Reading binder mutations against an SRPBCC domain protein

A helical phenylalanine, with arginines on the turns before and after it, marks this site on an SRPBCC domain-containing protein from the Terrabacteria group. The design facing it is a 68-residue minibinder.

Target sequence: MPDILHELTIAADTDAVYEALVTPEGLAQWWTQDVQATPQTGGAVVLGFRRRSFTIEAEVECLDPGHMVAWICTGGHPEWVGTRISFMISRTPDRTQVNLSHTGWASADGMLPRCSFDWARYLLSLKSYLETGEGRPHRA

Starting binder: GLVRMTPEDRAIFRRLIRRARRAARRHPGNPRPRYFLKFLQGLFDAGEYDPDDLAALFEAAEYLESLP

The two are predicted to dock like this:
């Protein structure tokens, strides 16, 4: 089964990483400035790109403060619907490790390669935001 | 927005593709270099790309080269 898996380390506390992943204010710093997020189980997450010509629509599956954020994709591109996005956050002696999983893809031949690149791009944006104060989010 | 690749752009993408292919050979059990290679090849075959992505494309290549 083709999965998107990425890992990175960030010189920031686990709580700062968690907040950047769950709050609209945090998401706007590294992913997109067009964001609606309700950080509770069952809450909606909607991310807009290119004046909403592309959107990611998801629902919060699980939140474990400082440790995990998980969403189920519910709308946007047909290949995304039913896929699961999770960020596992753990502490190392001097940094924080983040493991991204985007699972449930039917094929590696459709959007998956592009999405894998986009994930790598935005995870580096997240790292830059948390380490330097400046991310590279998509601007609406 | 998307632009057509110039001959200079094609040379850049050939180098990125070579870097991604090398990373895929070094890490045969890791799908990330193969996904990146497939994405780059798709852009190259289409002859179009978004110039705003170019810095991120180089960063992705560097990231994949740094994998243990």

All structures and effects on binding described here come from computation, not measurement. At the start, binder F36 and F39 in helix 2 and A56, L57 and A60 in helix 3 surround target F117. Each mutant is made from, and compared with, the parent sequence, meaning the best design so far.

1. A56W/A60L scores level with the parent sequence and is not kept. Both helix 3 positions still touch target F117, while the tryptophan extends to target L124 and R136 and the leucine to target A120. There is room for bulk, but it brings no net gain.

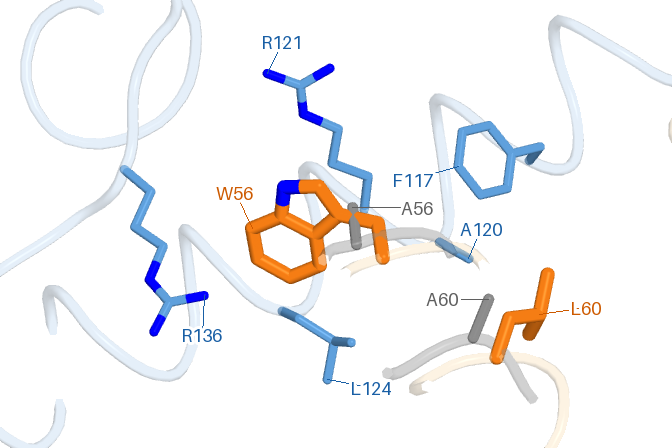
A56W/A60L beside target F117, A120, R121, L124 and R136, with old side chains gray, new ones orange and target residues blue. The close-ups each come from a single predicted structure, whose polar contacts are dashed; the discussion ignores those that don't recur across predictions.

2. F36V/F39D/A56E is computed to be strongly unfavorable and is dropped. The original residues all lie against target F117, and the mutant has no reliable placement. Removing both aromatic rings may dismantle the cover around that residue, though no single mutation can be blamed.

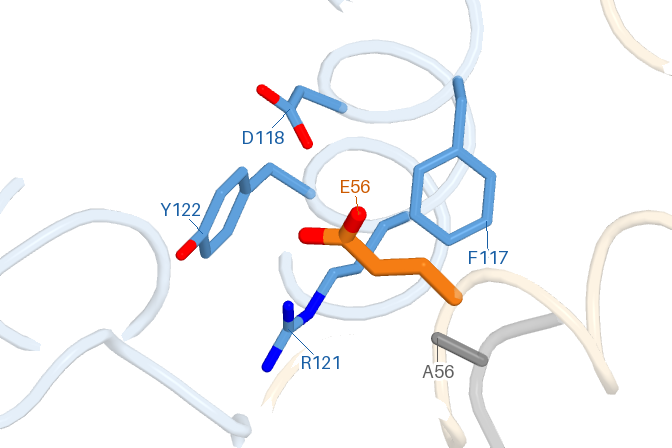
A56E, overlaid on the parent's pose, near target F117, D118, R121 and Y122.

3. With Y35A/F36H, the modelled interface deteriorates sharply, so the parent sequence stands. In helix 2, binder Y35 hydrogen-bonds to the backbone of target D3 and rests on target I4, L112 and S116, while binder F36 meets target F117. The mutant cannot be docked with confidence, plausibly because it offers much less nonpolar surface.

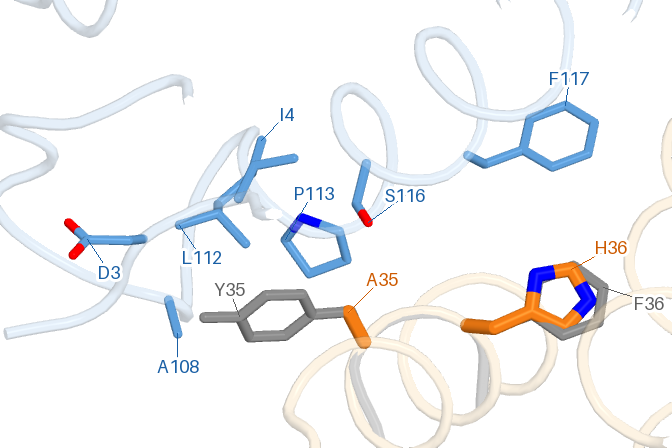
Y35A/F36H, overlaid on the parent's pose, near target D3, I4, L112, S116 and F117.

4. P31R/L57M is predicted to improve binding and becomes the parent sequence. In helix 2, a proline grazing target D3 gives way to an arginine that hydrogen-bonds to the backbone of target M1. Methionine takes over leucine's contact with target F117. Binder D52 gains a backbone hydrogen bond to target R121, while binder R32 loses its bond to target L5. Either mutation could supply the benefit.

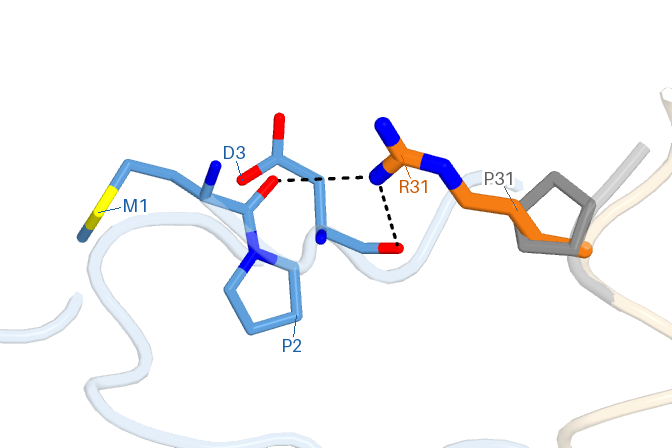
P31R beside target M1, P2 and D3.

5. Y35R/F39Y scores far below the parent sequence and is discarded. No dependable complex emerges. Arginine brings charge to a position facing target L112, and tyrosine adds a hydroxyl to the ring lying on target P113, R114 and F117. Either might disturb the fit of helix 2.

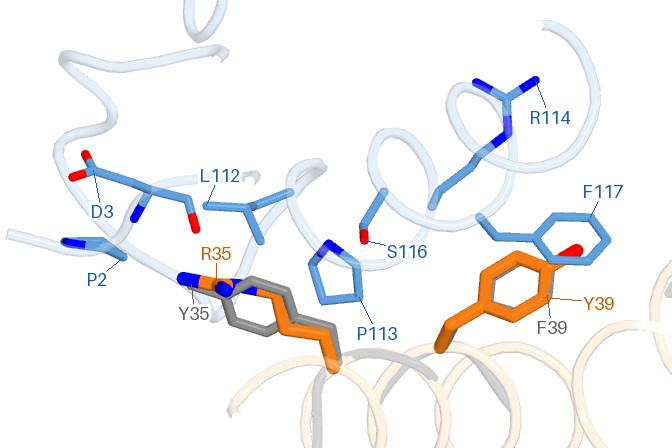
Y35R/F39Y, overlaid on the parent's pose, near target D3, L112, P113, R114 and F117.

6. K38H/A56F is predicted to diminish binding and is not retained. In helix 2, histidine trades lysine's salt bridge with target D109 for a hydrogen bond to the backbone of target A108. Phenylalanine adds contact with target A120 and L124, and binder D52 loses its bond to target R121. Since mutant 1 tolerates tryptophan at position 56, the missing salt bridge is the likelier cause.

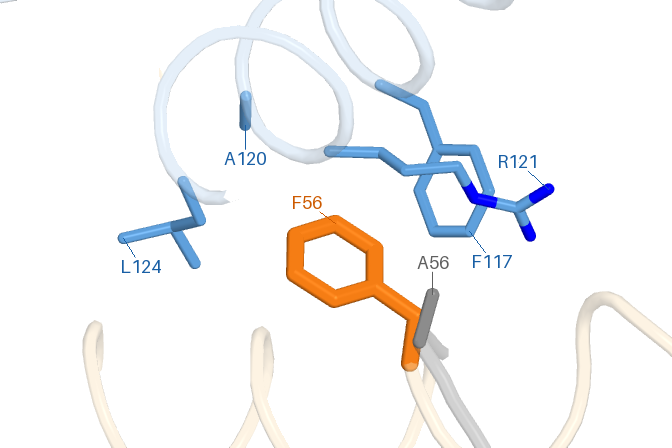
A56F beside target F117, A120, R121 and L124.

7. K38T/D52L is computed to be highly unfavorable and is set aside. The binder shifts to another pose, losing the salt bridge to target D109 and the helix 3 backbone bond to target R121. Neither new residue holds a lasting contact. This again suggests a role for the lysine, without isolating it.

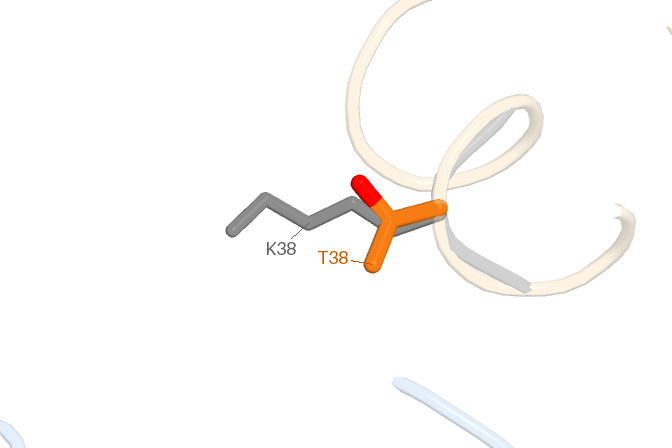
K38T, with the parent binder overlaid on the mutant's pose.

8. Y35R/A56I/M57R is predicted to impair binding severely, leaving the parent sequence in place. The mutant's position on the target is uncertain. Arginines replace residues lying against target L112 and F117, and burying charge on such nonpolar surfaces is probably costly.

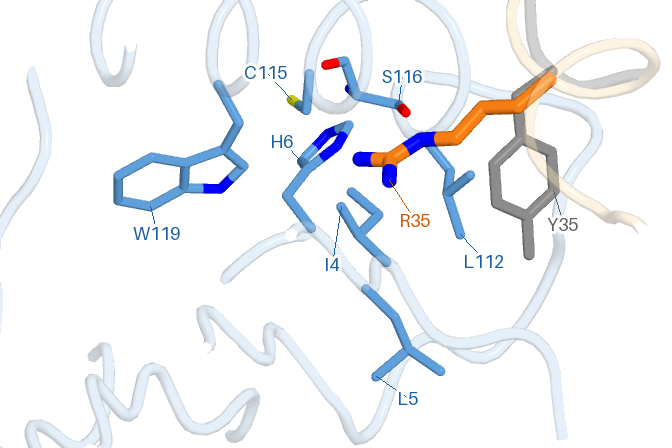
Y35R, overlaid on the parent's pose, near target I4, L5, H6, L112, S116 and W119.

9. R31P/D53E/Y63H scores above the parent sequence and replaces it. In helix 3, glutamate keeps aspartate's salt bridge to target R121 and adds one to target R114, despite the like charge of nearby target D118. The restored proline gives up the bond to target M1, and binder D52 loses its bond to target R121. Neither residue at position 63 makes steady contact, so the added bridge is the most visible explanation.

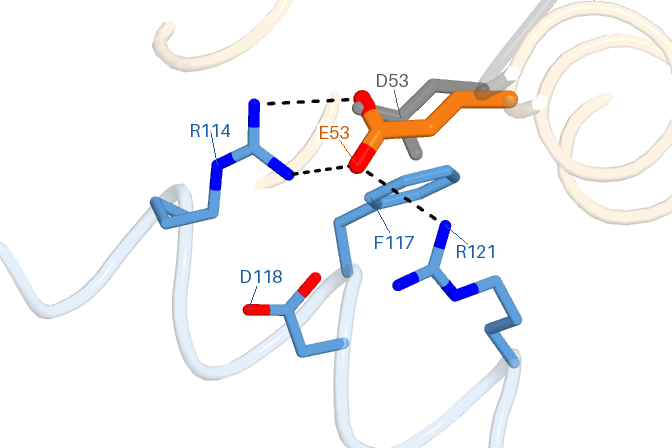
D53E beside target R114, F117, D118 and R121.

10. Under R32L/F36P, the modelled interface deteriorates greatly, and neither mutation is kept. The pose changes, moving binder position 32 from target H6 to target P113 and F117. Proline still touches target F117, but it lacks a backbone amide hydrogen and may distort helix 2.

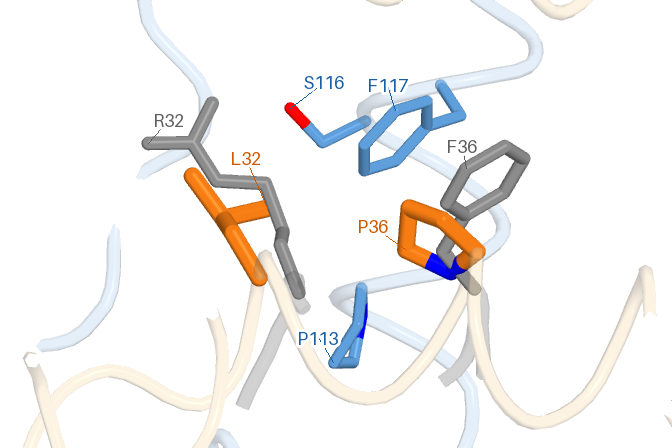
R32L/F36P near target P113, S116 and F117, with the parent binder overlaid on the mutant's pose.

11. R32A/A60V/S66A is predicted to boost binding and is carried forward. Valine extends alanine's contact with target F117 to target A120 and R121, perhaps fitting helix 3 more snugly. Binder A32 only brushes target H6, and position 66 makes no steady contact before or after. Binder P31 now rests on target L5, and binder H63 meets target L8 and hydrogen-bonds to the backbone of target E7. In exchange, binder Y35 releases target D3 and I4, and binder E53 leaves target F117. The credit belongs to the combination.

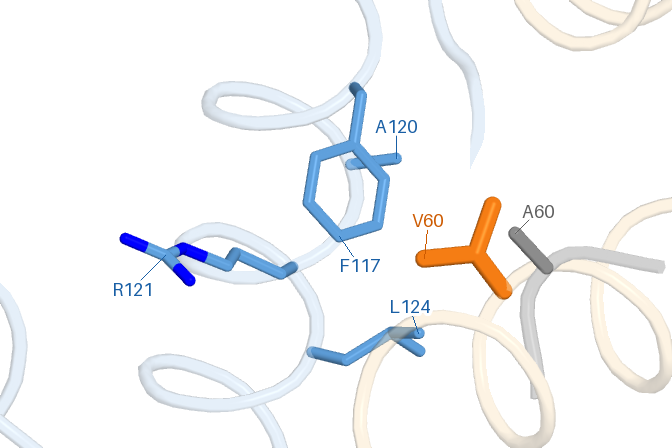
A60V beside target F117, A120, R121 and L124.

12. N30K/V60P/H63V scores far below the parent sequence, which stays. No convincing pose is found. Proline probably disrupts helix 3 where it meets target F117, and valine cannot reproduce histidine's hydrogen bond to target E7. The binder's loop residue N30 only skims target L5 and E7.

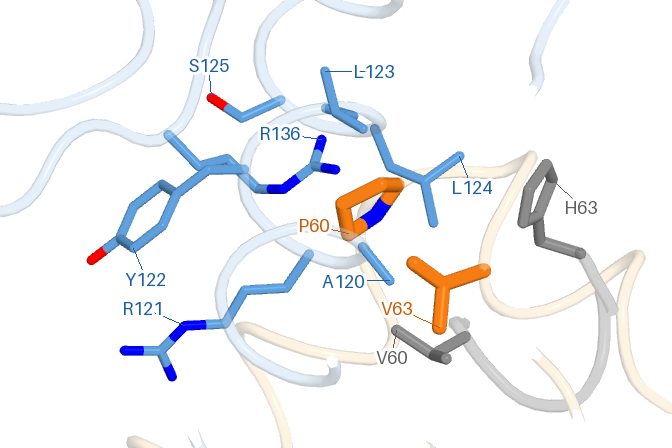
V60P/H63V, overlaid on the parent's pose, near target A120, R121, L124 and R136.

13. F39E/P68R is computed to be roughly neutral and is not adopted. Glutamate stays against target P113 and forms a salt bridge and a backbone hydrogen bond with target R114. These may offset the loss of contact between target F117 and binder positions 39 and 56. At the binder's tail, a faint touch on target E7 disappears.

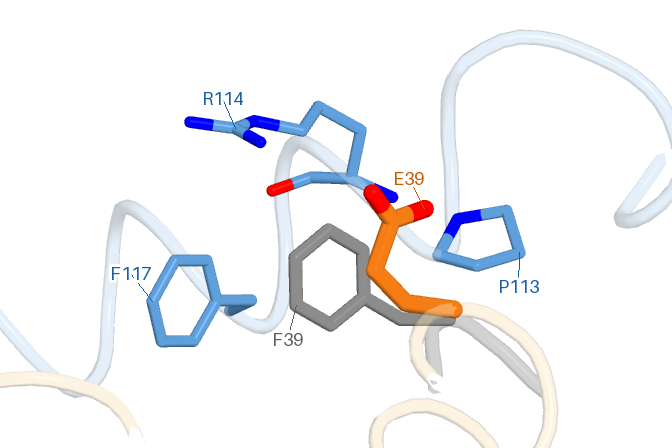
F39E beside target P113, R114 and F117.

14. Y35N/E48M/E53D leaves predicted binding about the same, and the parent sequence remains. Asparagine keeps tyrosine's contacts with target L112 and S116 and bonds to the backbone of target D3, so a ring appears dispensable here. Aspartate bridges both target R114 and R121 and touches target F117. Binder loop position 48 stays uninvolved.

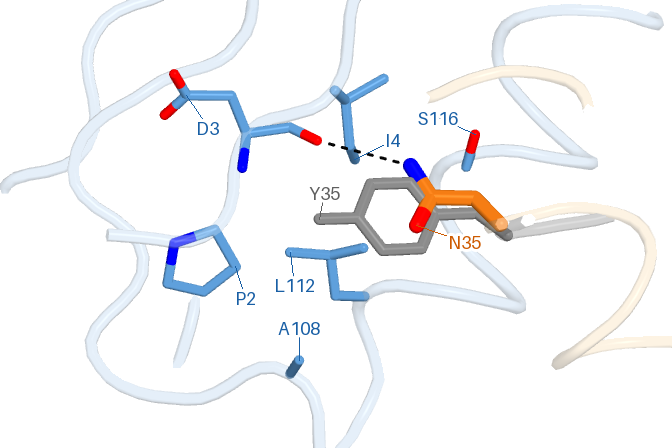
Y35N beside target D3, I4, L112 and S116.

15. A23V/A24V/M57I scores on a par with the parent sequence and is passed over. The helix 1 positions make no lasting target contact in either form. Isoleucine meets target F117 as methionine does, although binder A56 loses that contact. Position 57 seems to accept several aliphatic shapes.

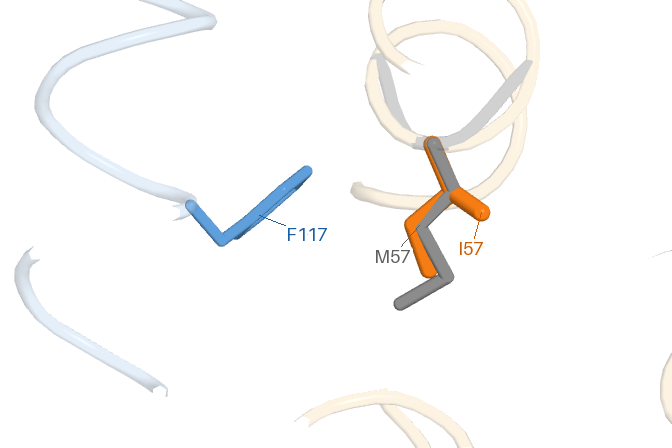
M57I beside target F117.

16. With E53D/A56D/M57L, the modelled interface holds steady, and the parent sequence is retained. Binder D53 preserves both salt bridges, binder D56 adds one to target R121, and leucine stays on target F117. Binder K38 loses a hydrogen bond to the backbone of target A108. An extra charge pair need not pay, possibly because charged groups must shed water to meet.

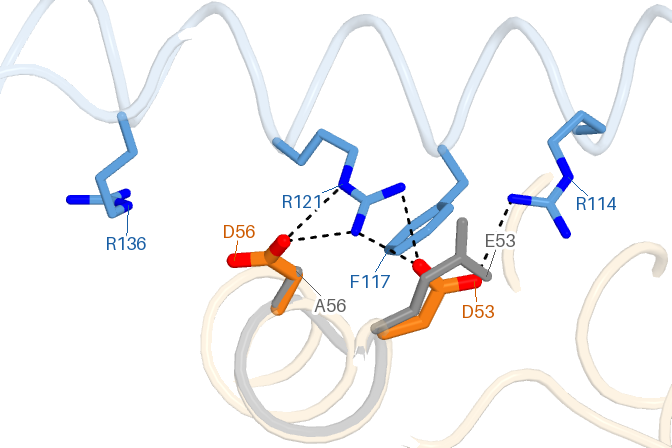
E53D/A56D beside target R114, F117, R121 and R136.

The best design is mutant 11, which differs from the start by R32A/D53E/L57M/A60V/Y63H/S66A. It scores far above the starting binder, and its interface is predicted with confidence.

Final binder: GLVRMTPEDRAIFRRLIRRARRAARRHPGNPAPRYFLKFLQGLFDAGEYDPDELAAMFEVAEHLEALP

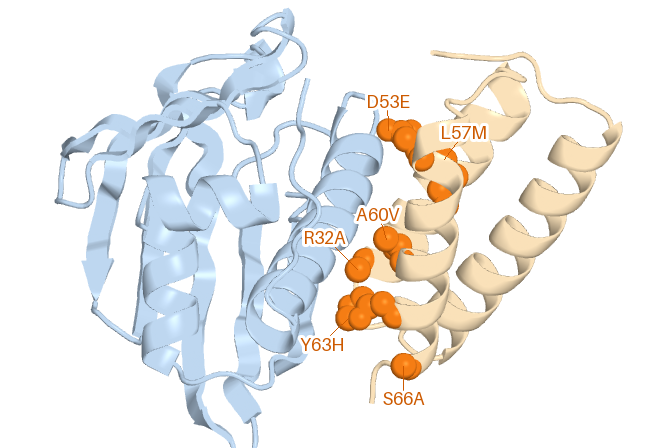
The final complex, with the target pale blue, the binder pale orange and side chains that differ from the start as orange spheres.

The predictions favor a binder that encloses target F117 in nonpolar side chains: phenylalanine at 36, methionine, leucine or isoleucine at 57, and valine at 60. Alanine suffices at 56. Binder position 39 can either cover that ring with phenylalanine or pair with target R114 through glutamate, and position 35 takes tyrosine or asparagine against target L112 and S116.

Around this core, they favor complementary charges: an acid at binder position 53 for target R114 and R121, lysine at 38 for target D109, and the never-varied glutamate at 59 for target R136. Histidine at 63 adds a bond to the target's strand. The changes to avoid, each tested only alongside others, are proline at 36 or 60, arginine at 35 or 57, alanine at 35, and loss of binder F36 or K38.